# Reading an antibody interface on an archaeal PIN domain protein

The starting design is an antibody Fv modelled against a PIN domain-containing protein from Archaea, where it lies across several strands and their neighbouring helices and loops.

Target sequence: MKLIVDANILFAGLIKEGSTAELLISDKLQLFAPEFLFAEFTKYKDVILRKTHRNEEEFNNFLETLKEQISVVPKKEITPFMDEADKISPDPKDTIYLALAIALKSNIWSNDGKLKQGQDKITIYSTVELIKKTNIIKTNL

Starting design: VH: QITLKESGPTLVKPTQTLTLTCTFSGFSRGTTLVEDSWIRQPPGKALEWLALIQGDDKKSNNPSLKSRLTVTKDTSKNQVVLTMTNMDPVDTATYYCARWNLIQQKQYWGQGTLVTVSS VL: DIQMTQSPSSLSTSVGDRVTITCRASQGILSEAAWYQQKPGKAPKLLIYEGDRLQSGVASRFSGSGSGTDFTFTISSLQPEDVATYFCQQYLTYPYTFGQGTKLEIK

Predicted complex (target, then binder):
Amino acid sequence: MKLIVDANILFAGLIKEGSTAELLISDKLQLFAPEFLFAEFTKYKDVILRKTHRNEEEFNNFLETLKEQISVVPKKEITPFMDEADKISPDPKDTIYLALAIALKSNIWSNDGKLKQGQDKITIYSTVELIKKTNIIKTNL
Amino acid sequence: QITLKESGPTLVKPTQTLTLTCTFSGFSRGTTLVEDSWIRQPPGKALEWLALIQGDDKKSNNPSLKSRLTVTKDTSKNQVVLTMTNMDPVDTATYYCARWNLIQQKQYWGQGTLVTVSS
Amino acid sequence: DIQMTQSPSSLSTSVGDRVTITCRASQGILSEAAWYQQKPGKAPKLLIYEGDRLQSGVASRFSGSGSGTDFTFTISSLQPEDVATYFCQQYLTYPYTFGQGTKLEIK
């Protein structure tokens, strides 16, 4: 399953062990993001370290694991779709993620309610919905 | 407008290792958003996906063959290479390489190469 | 692995007829289904992706529908050049898997 992931999903995976972390490393998901995803994620490094009581080495190891799991897309490959995405985007911060979704004809993994409710052209899966979709695939074995 | 061509031996003996090369030529836009796959088709049978390598070098192999398959990429030669160990007569098939451009949703296929495995 | 069960295995019909081929996935694949045409001695050609999206440069008489587990491929009016074998494929999860094919012939 090809999905676009936002930085808050990465943040949730590091803060709390569980379903988000398991999904982030799942071989059933092919994860994509804009090239500056990890720069956005790293913006919260100090907050993350305080909340998780993790050291910098643990943070860096998680970051390197995510870089192996997530395919980062250069901005130049997304730019041609930005005008179309802007027409449907509920918030300027979402436009690049929507542009990438249009380019890949793919869905977004995000818990952002405004993004989910503010447009209907791209399917937005919450973590709960994605767990259910993954279990549906498993239960058909 | 890209062209793919499979090259390698057309006859191998049982237990030998098969090496096939897919060479890309023609105009191509560089992107991380491609899947370069190896697919085989035994005579008169269904297609079987073997392996792929993504534009960012991430790989996946068919689990039923995982220990026998290696896919590698040589960007300087515009080549993707399949290595398949311990060949058996049941592996006799036409082997294809293909590129799926995930942005354009276009597929490019080689013409295929028949590999016969026999003593 | 997700199995793709295709029906019928062969079909013989007349020029101008409507052709329908079905494919069932062993588990849900959302809309991640493709349809291919293959002529003897040739590589497969992608016709339909995402269950219902027509590939660029493919004739409009070809169409696809369905989601979840049940997918349908349709030729609205069969032409002589449409004699081929047709395959469905899932690409939701690895390994990607193909249907066994439908051999289409003209009476």
């Amino acid at each position: 399953m090809k999905l676009i992931v936002d930085a808050n999903i990465l943040f949730a995976g590091l803060i709390k062990e569980g379903s988000t972390a398991e999904l982030l490393i799942s071989d059933k998901l092919q994860l994509f993001a804009p090239e500056f995803l990890f720069a956005e994620f790293t913006k919260y490094k100090d907050v993350i370290l305080r909340k998780t009581h993790r050291n910098e080495e643990e943070f860096n190891n998680f970051l390197e694991t995510l870089k192996e799991q997530i395919s980062v897309v250069p901005k130049k490959e997304i730019t041609p779709f930005m005008d179309e995405a802007d027409k449907i985007s509920p918030d300027p911060k979402d436009t690049i993620y929507l542009a990438l979704a249009i380019a890949l004809k793919s869905n977004i993994w995000s818990n952002d309610g405004k993004l989910k409710q503010g447009q209907d052209k791209i399917t937005i899966y919450s973590t709960v919905e994605l767990i259910k979709k993954t279990n549906i695939i498993k239960t058909n074995l | 407008q890209i062209t793919l061509k499979e090259s390698g031996p057309t006859l191998v003996k049982p237990t030998q290792t098969l090496t096939l090369t897919c060479t890309f030529s023609g105009f191509s836009r560089g992107t991380t958003l491609v899947e370069d796959s190896w697919i085989r088709q035994p005579p008169g049978k269904a297609l079987e996906w073997l392996a792929l390598i993504q534009g960012d070098d991430k790989k996946s192999n068919n689990p039923s063959l995982k220990s026998r398959l290696t896919v590698t990429k040589d960007t300087s030669k515009n080549q993707v290479v399949l290595t398949m160990t311990n060949m058996d007569p049941v592996d006799t098939a036409t082997y294809y390489c293909a590129r799926w451009n995930l942005i354009q949703q276009k597929q490019y296929w080689g013409q295929g190469t028949l590999v016969t495995v026999s003593s | 692995d997700i199995q793709m069960t295709q029906s019928p295995s062969s079909l013989s019909t007349s020029v101008g007829d409507r052709v329908t081929i079905t494919c069932r996935a062993s588990q849900g694949i959302l809309s991640e289904a493709a349809w291919y045409q293959q002529k003897p001695g040739k590589a497969p050609k992608l016709l339909i992706y995402e269950g219902d999206r027509l590939q660029s440069g493919v004739a409009s008489r070809f169409s696809g529908s369905g989601s979840g587990t049940d997918f349908t491929f349709t030729i609205s009016s069969l032409q002589p050049e449409d004699v081929a074998t047709y395959f469905c494929q899932q690409y939701l999860t690895y390994p990607y898997t193909f249907g066994q094919g439908t051999k289409l012939e003209i009476k």

All structures and binding effects here are computed, and none has been measured. HC and LC mark the antibody's heavy and light chains, each numbered sequentially.

HC Leu33 sits against a hydrophobic patch of target Phe32, Val73 and Leu104. From CDR-H3, HC Leu102 meets target Lys2 and Leu104, and HC Ile103 meets target Phe81. CDR-H2 lies along target residues 68 to 71, while the light chain covers the target's N-terminus. This design is our first baseline.

## 1. LC p.Leu92Val

The LC p.Leu92Val design is predicted to perform worse than the baseline. In CDR-L3, the leucine rests on target Met1, and their backbones share a hydrogen bond. Valine is shorter and may fill that space poorly, though the variant has no reliable pose to inspect.

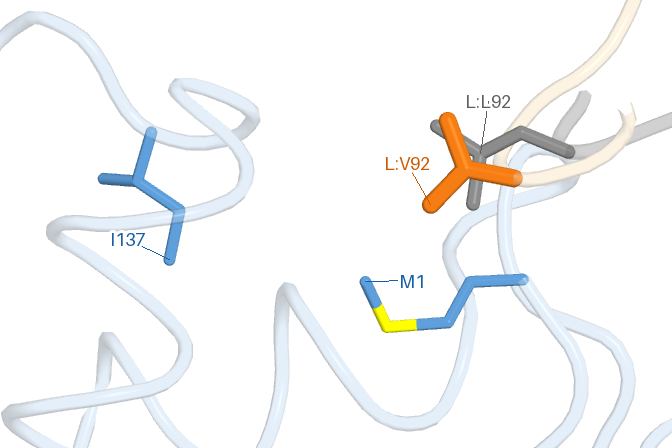
LC p.Leu92Val beside target Met1 and Ile137, with the old side chain gray, the new one orange and target residues blue. The close-ups each come from a single predicted structure, whose polar contacts are dashed; the description keeps to bonds found in a majority of the models.

## 2. HC p.Thr32Trp

In the modelled complex, HC p.Thr32Trp is an affinity-reducing swap. This CDR-H1 threonine only grazes target Val72, Val73, Pro74 and Glu77. With tryptophan the docking is uncertain, perhaps because an indole needs more room than is available.

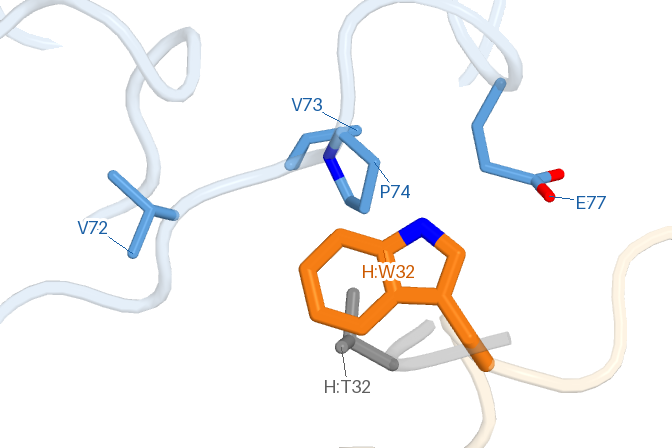
HC p.Thr32Trp with target Val72, Val73, Pro74 and Glu77.

## 3. LC p.Tyr49Asp

LC p.Tyr49Asp is expected to make a weaker binder than the baseline. The framework tyrosine lies against target Lys105. Aspartate could in principle pair with that lysine, but no convincing pose emerges, so the ring's reach and surface may matter more than charge.

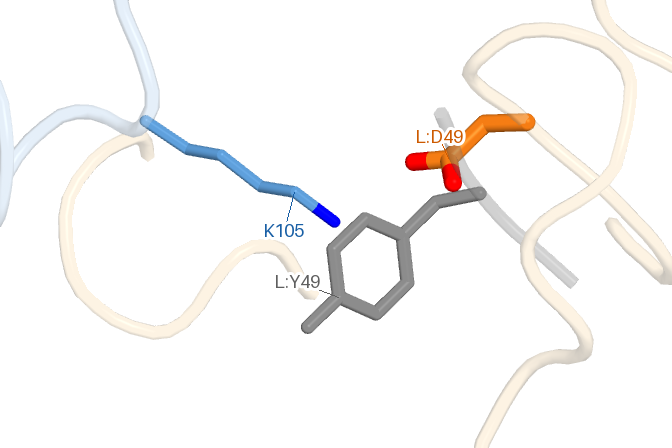
LC p.Tyr49Asp next to target Lys105.

## 4. HC p.Lys58Gln

With HC p.Lys58Gln, computed affinity is lower than the baseline's. The CDR-H2 lysine runs along target Glu68, Gln69 and Ile70, whereas the glutamine cannot be placed reliably. Losing a positive charge near the glutamate is a plausible cost.

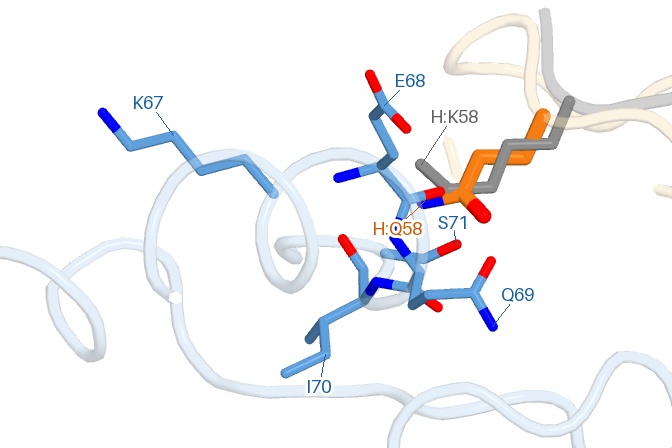
HC p.Lys58Gln alongside target Lys67 through Ser71.

## 5. HC p.Gln54Phe

HC p.Gln54Phe is one to drop, as it is predicted to bind worse. The CDR-H2 glutamine just brushes target Phe32 and Ser71. Two phenylalanines might stack, but the model settles on no clear arrangement, and the original light contacts do little to explain the loss.

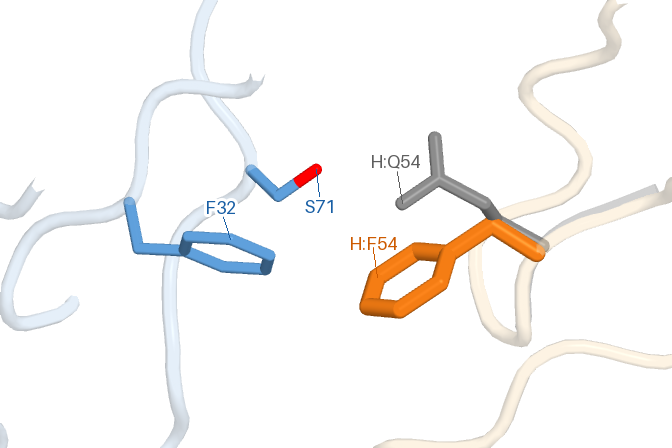
HC p.Gln54Phe near target Phe32 and Ser71.

## 6. HC p.Glu35Arg

Against the target, HC p.Glu35Arg performs worse than the baseline in the prediction. The CDR-H1 glutamate forms a salt bridge with target Lys2. Arginine would bring like charges together, which may be why this design lacks a dependable binding mode.

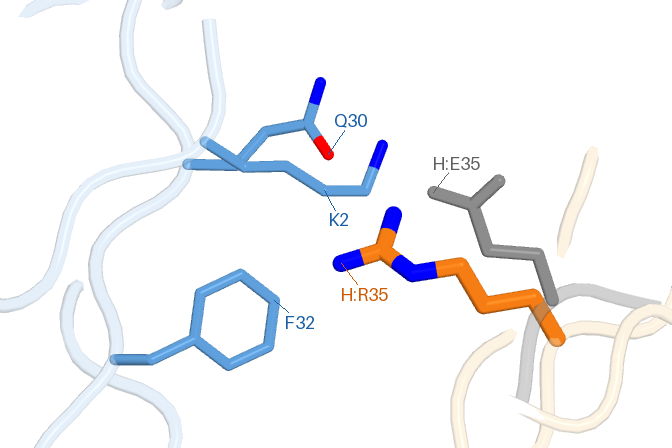
HC p.Glu35Arg laid onto the earlier design's pose, with target Lys2, Gln30 and Phe32.

## 7. LC p.Thr93Ser

LC p.Thr93Ser is computed to reduce affinity. The CDR-L3 threonine makes glancing contact with target Met1 and Lys28, and the serine design has no secure placement. The missing methyl might help shape the loop, but the contacts cannot settle that.

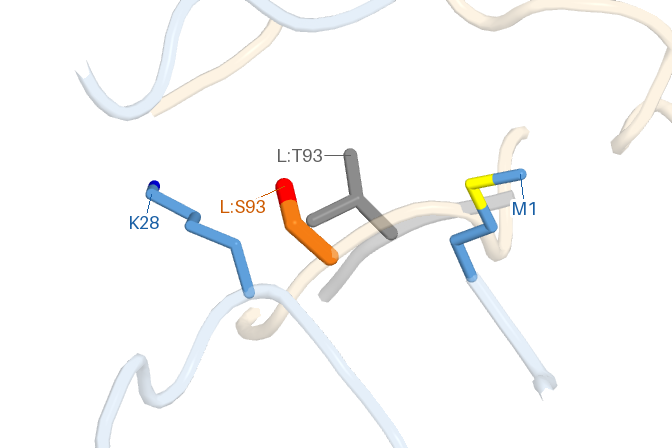
LC p.Thr93Ser with target Met1 and Lys28.

## 8. HC p.Asp56Leu

The HC p.Asp56Leu design is modelled as a weaker binder than the baseline. In CDR-H2, the aspartate hydrogen-bonds to target Ser71. A leucine side chain offers no polar partner, which probably contributes to the unresolved docking.

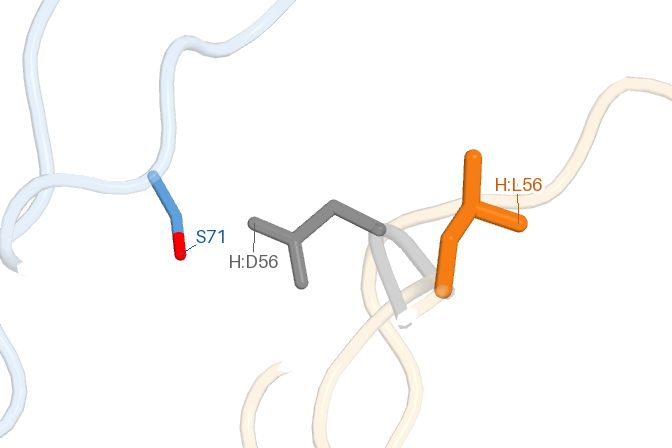
HC p.Asp56Leu beside target Ser71.

## 9. LC p.Gly28Arg

Predicted affinity for LC p.Gly28Arg falls below the baseline's. This CDR-L1 glycine has no consistent target contact, and the arginine design yields no trustworthy pose. Contacts therefore offer no explanation, although the loop may rely on glycine's backbone freedom.

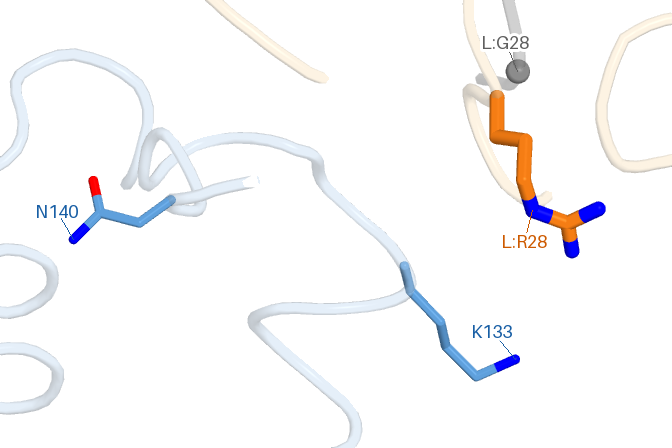
LC p.Gly28Arg with target Lys133 and Asn140.

## 10. LC p.Leu92Glu

LC p.Leu92Glu is set aside, with worse binding expected. Where leucine has both packing and a backbone hydrogen bond with target Met1, glutamate leaves the complex poorly defined. A carboxylate is presumably a poor substitute for leucine's nonpolar surface.

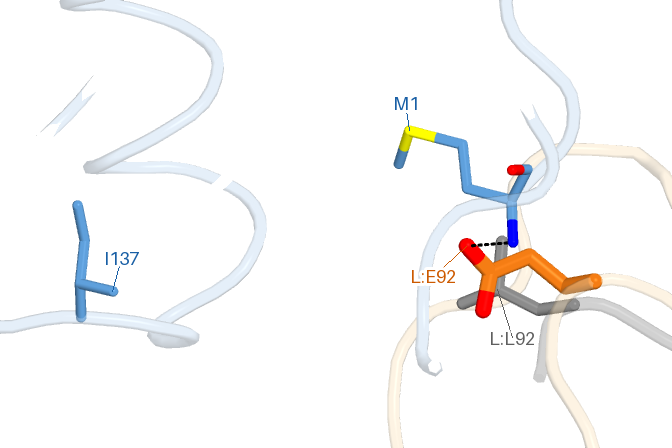
LC p.Leu92Glu near target Met1 and Ile137.

## 11. LC p.Tyr96Met

The LC p.Tyr96Met design is predicted to fare worse than the baseline. The CDR-L3 tyrosine hydrogen-bonds to target Lys2. Methionine removes both the ring and the polar tip, and without a credible pose we cannot tell which difference matters.

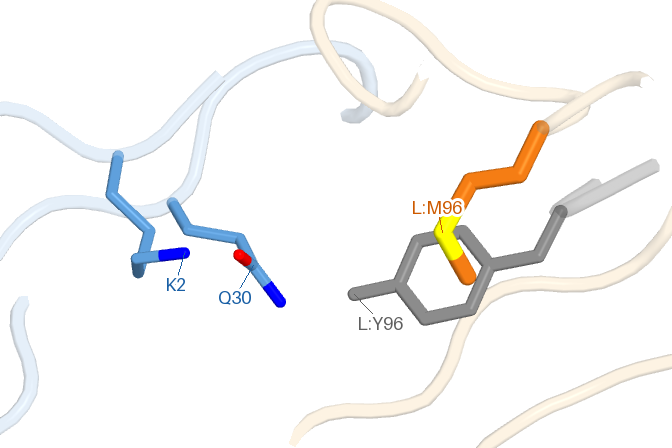
LC p.Tyr96Met with target Lys2 and Gln30.

## 12. HC p.Ile103Met

HC p.Ile103Met is an affinity-reducing swap in the model. Isoleucine leans on target Phe81, while the methionine's position remains uncertain. A longer, more flexible chain without beta branching may suit this part of CDR-H3 less well.

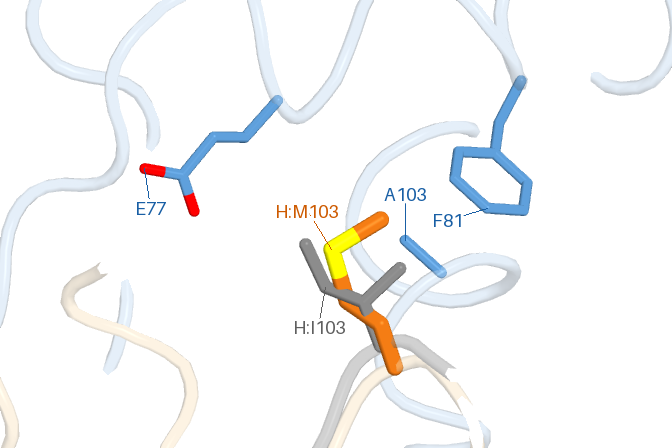
HC p.Ile103Met among target Glu77, Phe81 and Ala103.

## 13. HC p.Leu33His

HC p.Leu33His gives a weaker predicted binder than the baseline, which is still the starting design. The CDR-H1 leucine nestles against target Phe32, Val73 and Leu104. The histidine design finds no reliable fit, plausibly because a polar ring is costly to bury on so hydrophobic a patch.

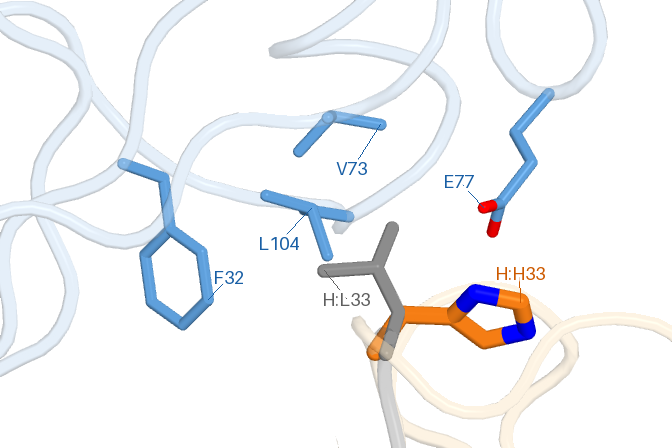
HC p.Leu33His laid onto the earlier design's pose, with target Phe32, Val73, Glu77 and Leu104.

## 14. HC p.Ile103Val

With HC p.Ile103Val, computed affinity is far higher than the baseline's. Valine keeps the packing against target Phe81 and adds a hydrogen bond from its backbone to target Lys105. It retains beta branching but is one carbon smaller, which may let the main chain settle closer. That reading also fits the poorer result with the longer methionine. The swap is carried forward into the new baseline.

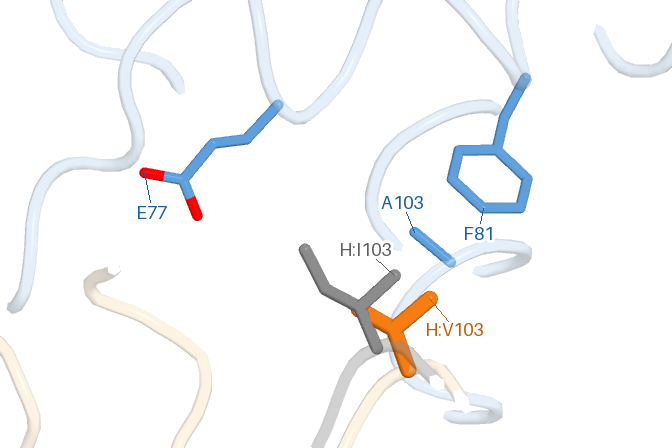
HC p.Ile103Val among target Glu77, Phe81 and Ala103.

## 15. LC p.Tyr96Arg

LC p.Tyr96Arg is a keeper, predicted to bind far better than the baseline. Tyrosine's hydrogen bond to target Lys2 disappears, and arginine makes no persistent target contact of its own.

The interface shifts elsewhere. HC Glu35 trades its salt bridge with target Lys2 for a hydrogen bond to target Gln30. HC Thr32 gains packing against target Pro74, as does LC Leu30 against target Thr134. Meanwhile, HC Thr31 loses its hydrogen bond to target Glu77, and LC Leu92 its backbone bond to target Met1.

The benefit thus looks indirect. Arginine's charge, which methionine lacks, may reorganize nearby antibody side chains, though those two swaps are made on different baselines. The baseline now carries HC Val103 and LC Arg96.

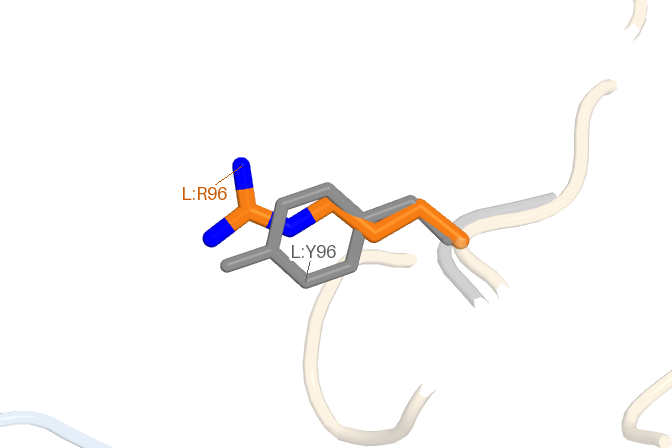
LC p.Tyr96Arg with the old binder laid onto the new pose and no target residue close enough to draw.

## 16. LC p.Leu92Val

On this background, LC p.Leu92Val is predicted to perform worse than the baseline. Leucine now rests against target Lys28, whereas valine only skims that residue and target Met1. The shorter side chain seems to lack the reach, so leucine stays.

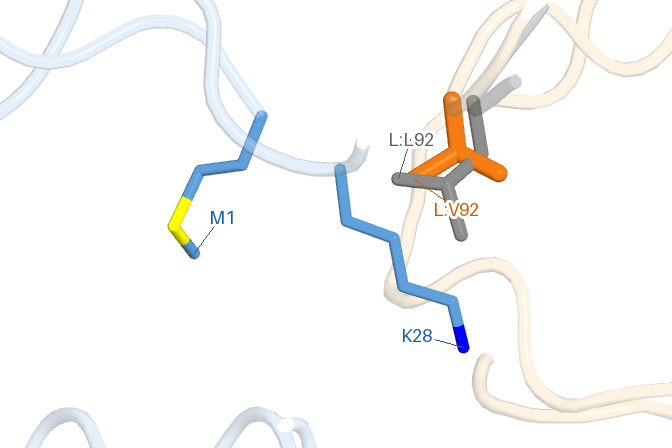
LC p.Leu92Val with target Met1 and Lys28.

## 17. LC p.Leu92Tyr

In the modelled complex, LC p.Leu92Tyr reduces affinity sharply. Tyrosine exchanges leucine's contact with target Lys28 for packing against target Met1 and Thr134, and restores the backbone bond to Met1.

The HC Thr31 bond to target Glu77 and the HC Glu35 salt bridge to target Lys2 also return, and HC Gln54 meets target Gln30. However, LC Leu30 loses target Thr134, and LC Arg53 loses its hydrogen bond to the backbone of target Lys105. The bulky ring may push the Fv back toward its earlier seating. Leucine is retained.

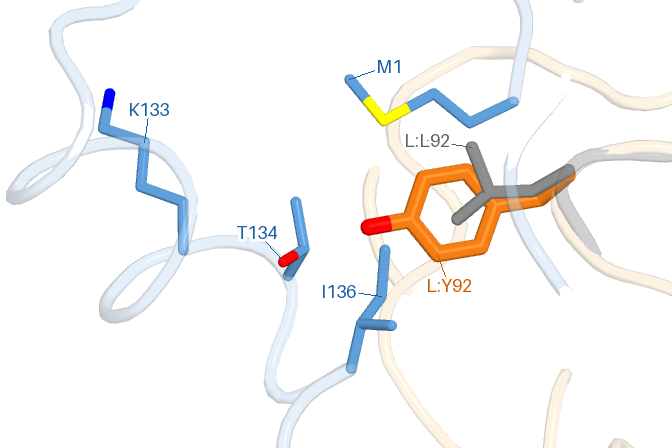
LC p.Leu92Tyr with the old binder laid onto the new pose, showing target Met1, Lys133, Thr134 and Ile136.

## The final design and what the target wants

The best design combines HC p.Ile103Val and LC p.Tyr96Arg. It is predicted to bind far better than the start, with a confidently modelled interface.

Final design: VH: QITLKESGPTLVKPTQTLTLTCTFSGFSRGTTLVEDSWIRQPPGKALEWLALIQGDDKKSNNPSLKSRLTVTKDTSKNQVVLTMTNMDPVDTATYYCARWNLVQQKQYWGQGTLVTVSS VL: DIQMTQSPSSLSTSVGDRVTITCRASQGILSEAAWYQQKPGKAPKLLIYEGDRLQSGVASRFSGSGSGTDFTFTISSLQPEDVATYFCQQYLTYPRTFGQGTKLEIK

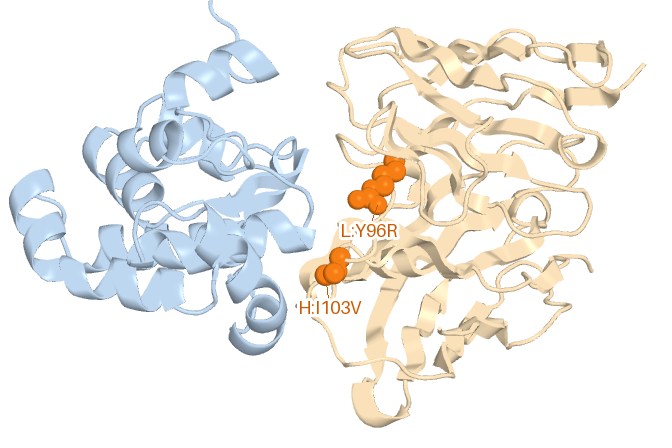
The whole final complex, with the target pale blue, the binder pale orange, and HC Val103 and LC Arg96 as orange spheres.

The predictions favor an aliphatic core: HC Leu33 on target Phe32, Val73 and Leu104, HC Leu102 on target Lys2 and Leu104, and a small, branched HC Val103 on target Phe81, its backbone bonded to target Lys105.

Around that core they favor hydrogen-bonding residues. HC Thr32 pairs with target Glu77, HC Glu35 with target Gln30, and HC Asp56 with target Ser71. Long basic side chains reach the target's backbone, HC Lys58 at Lys67 and Ile70, and LC Arg53 at Lys105.

In the light chain, LC Leu30 and Glu32 cover target Met1, while LC Leu92 and Thr93 lie against target Lys28. Leucine is preferred at LC 92 over every alternative tried, and arginine at LC 96 despite having no steady target contact.

The predictions argue against large aromatics at HC 32, HC 54 and LC 92, histidine at HC 33, methionine at HC 103, and removing or reversing the charges at HC 35, 56 and 58. Most of these warnings come from single swaps on the starting design with uncertain poses, so their structural causes remain inferences.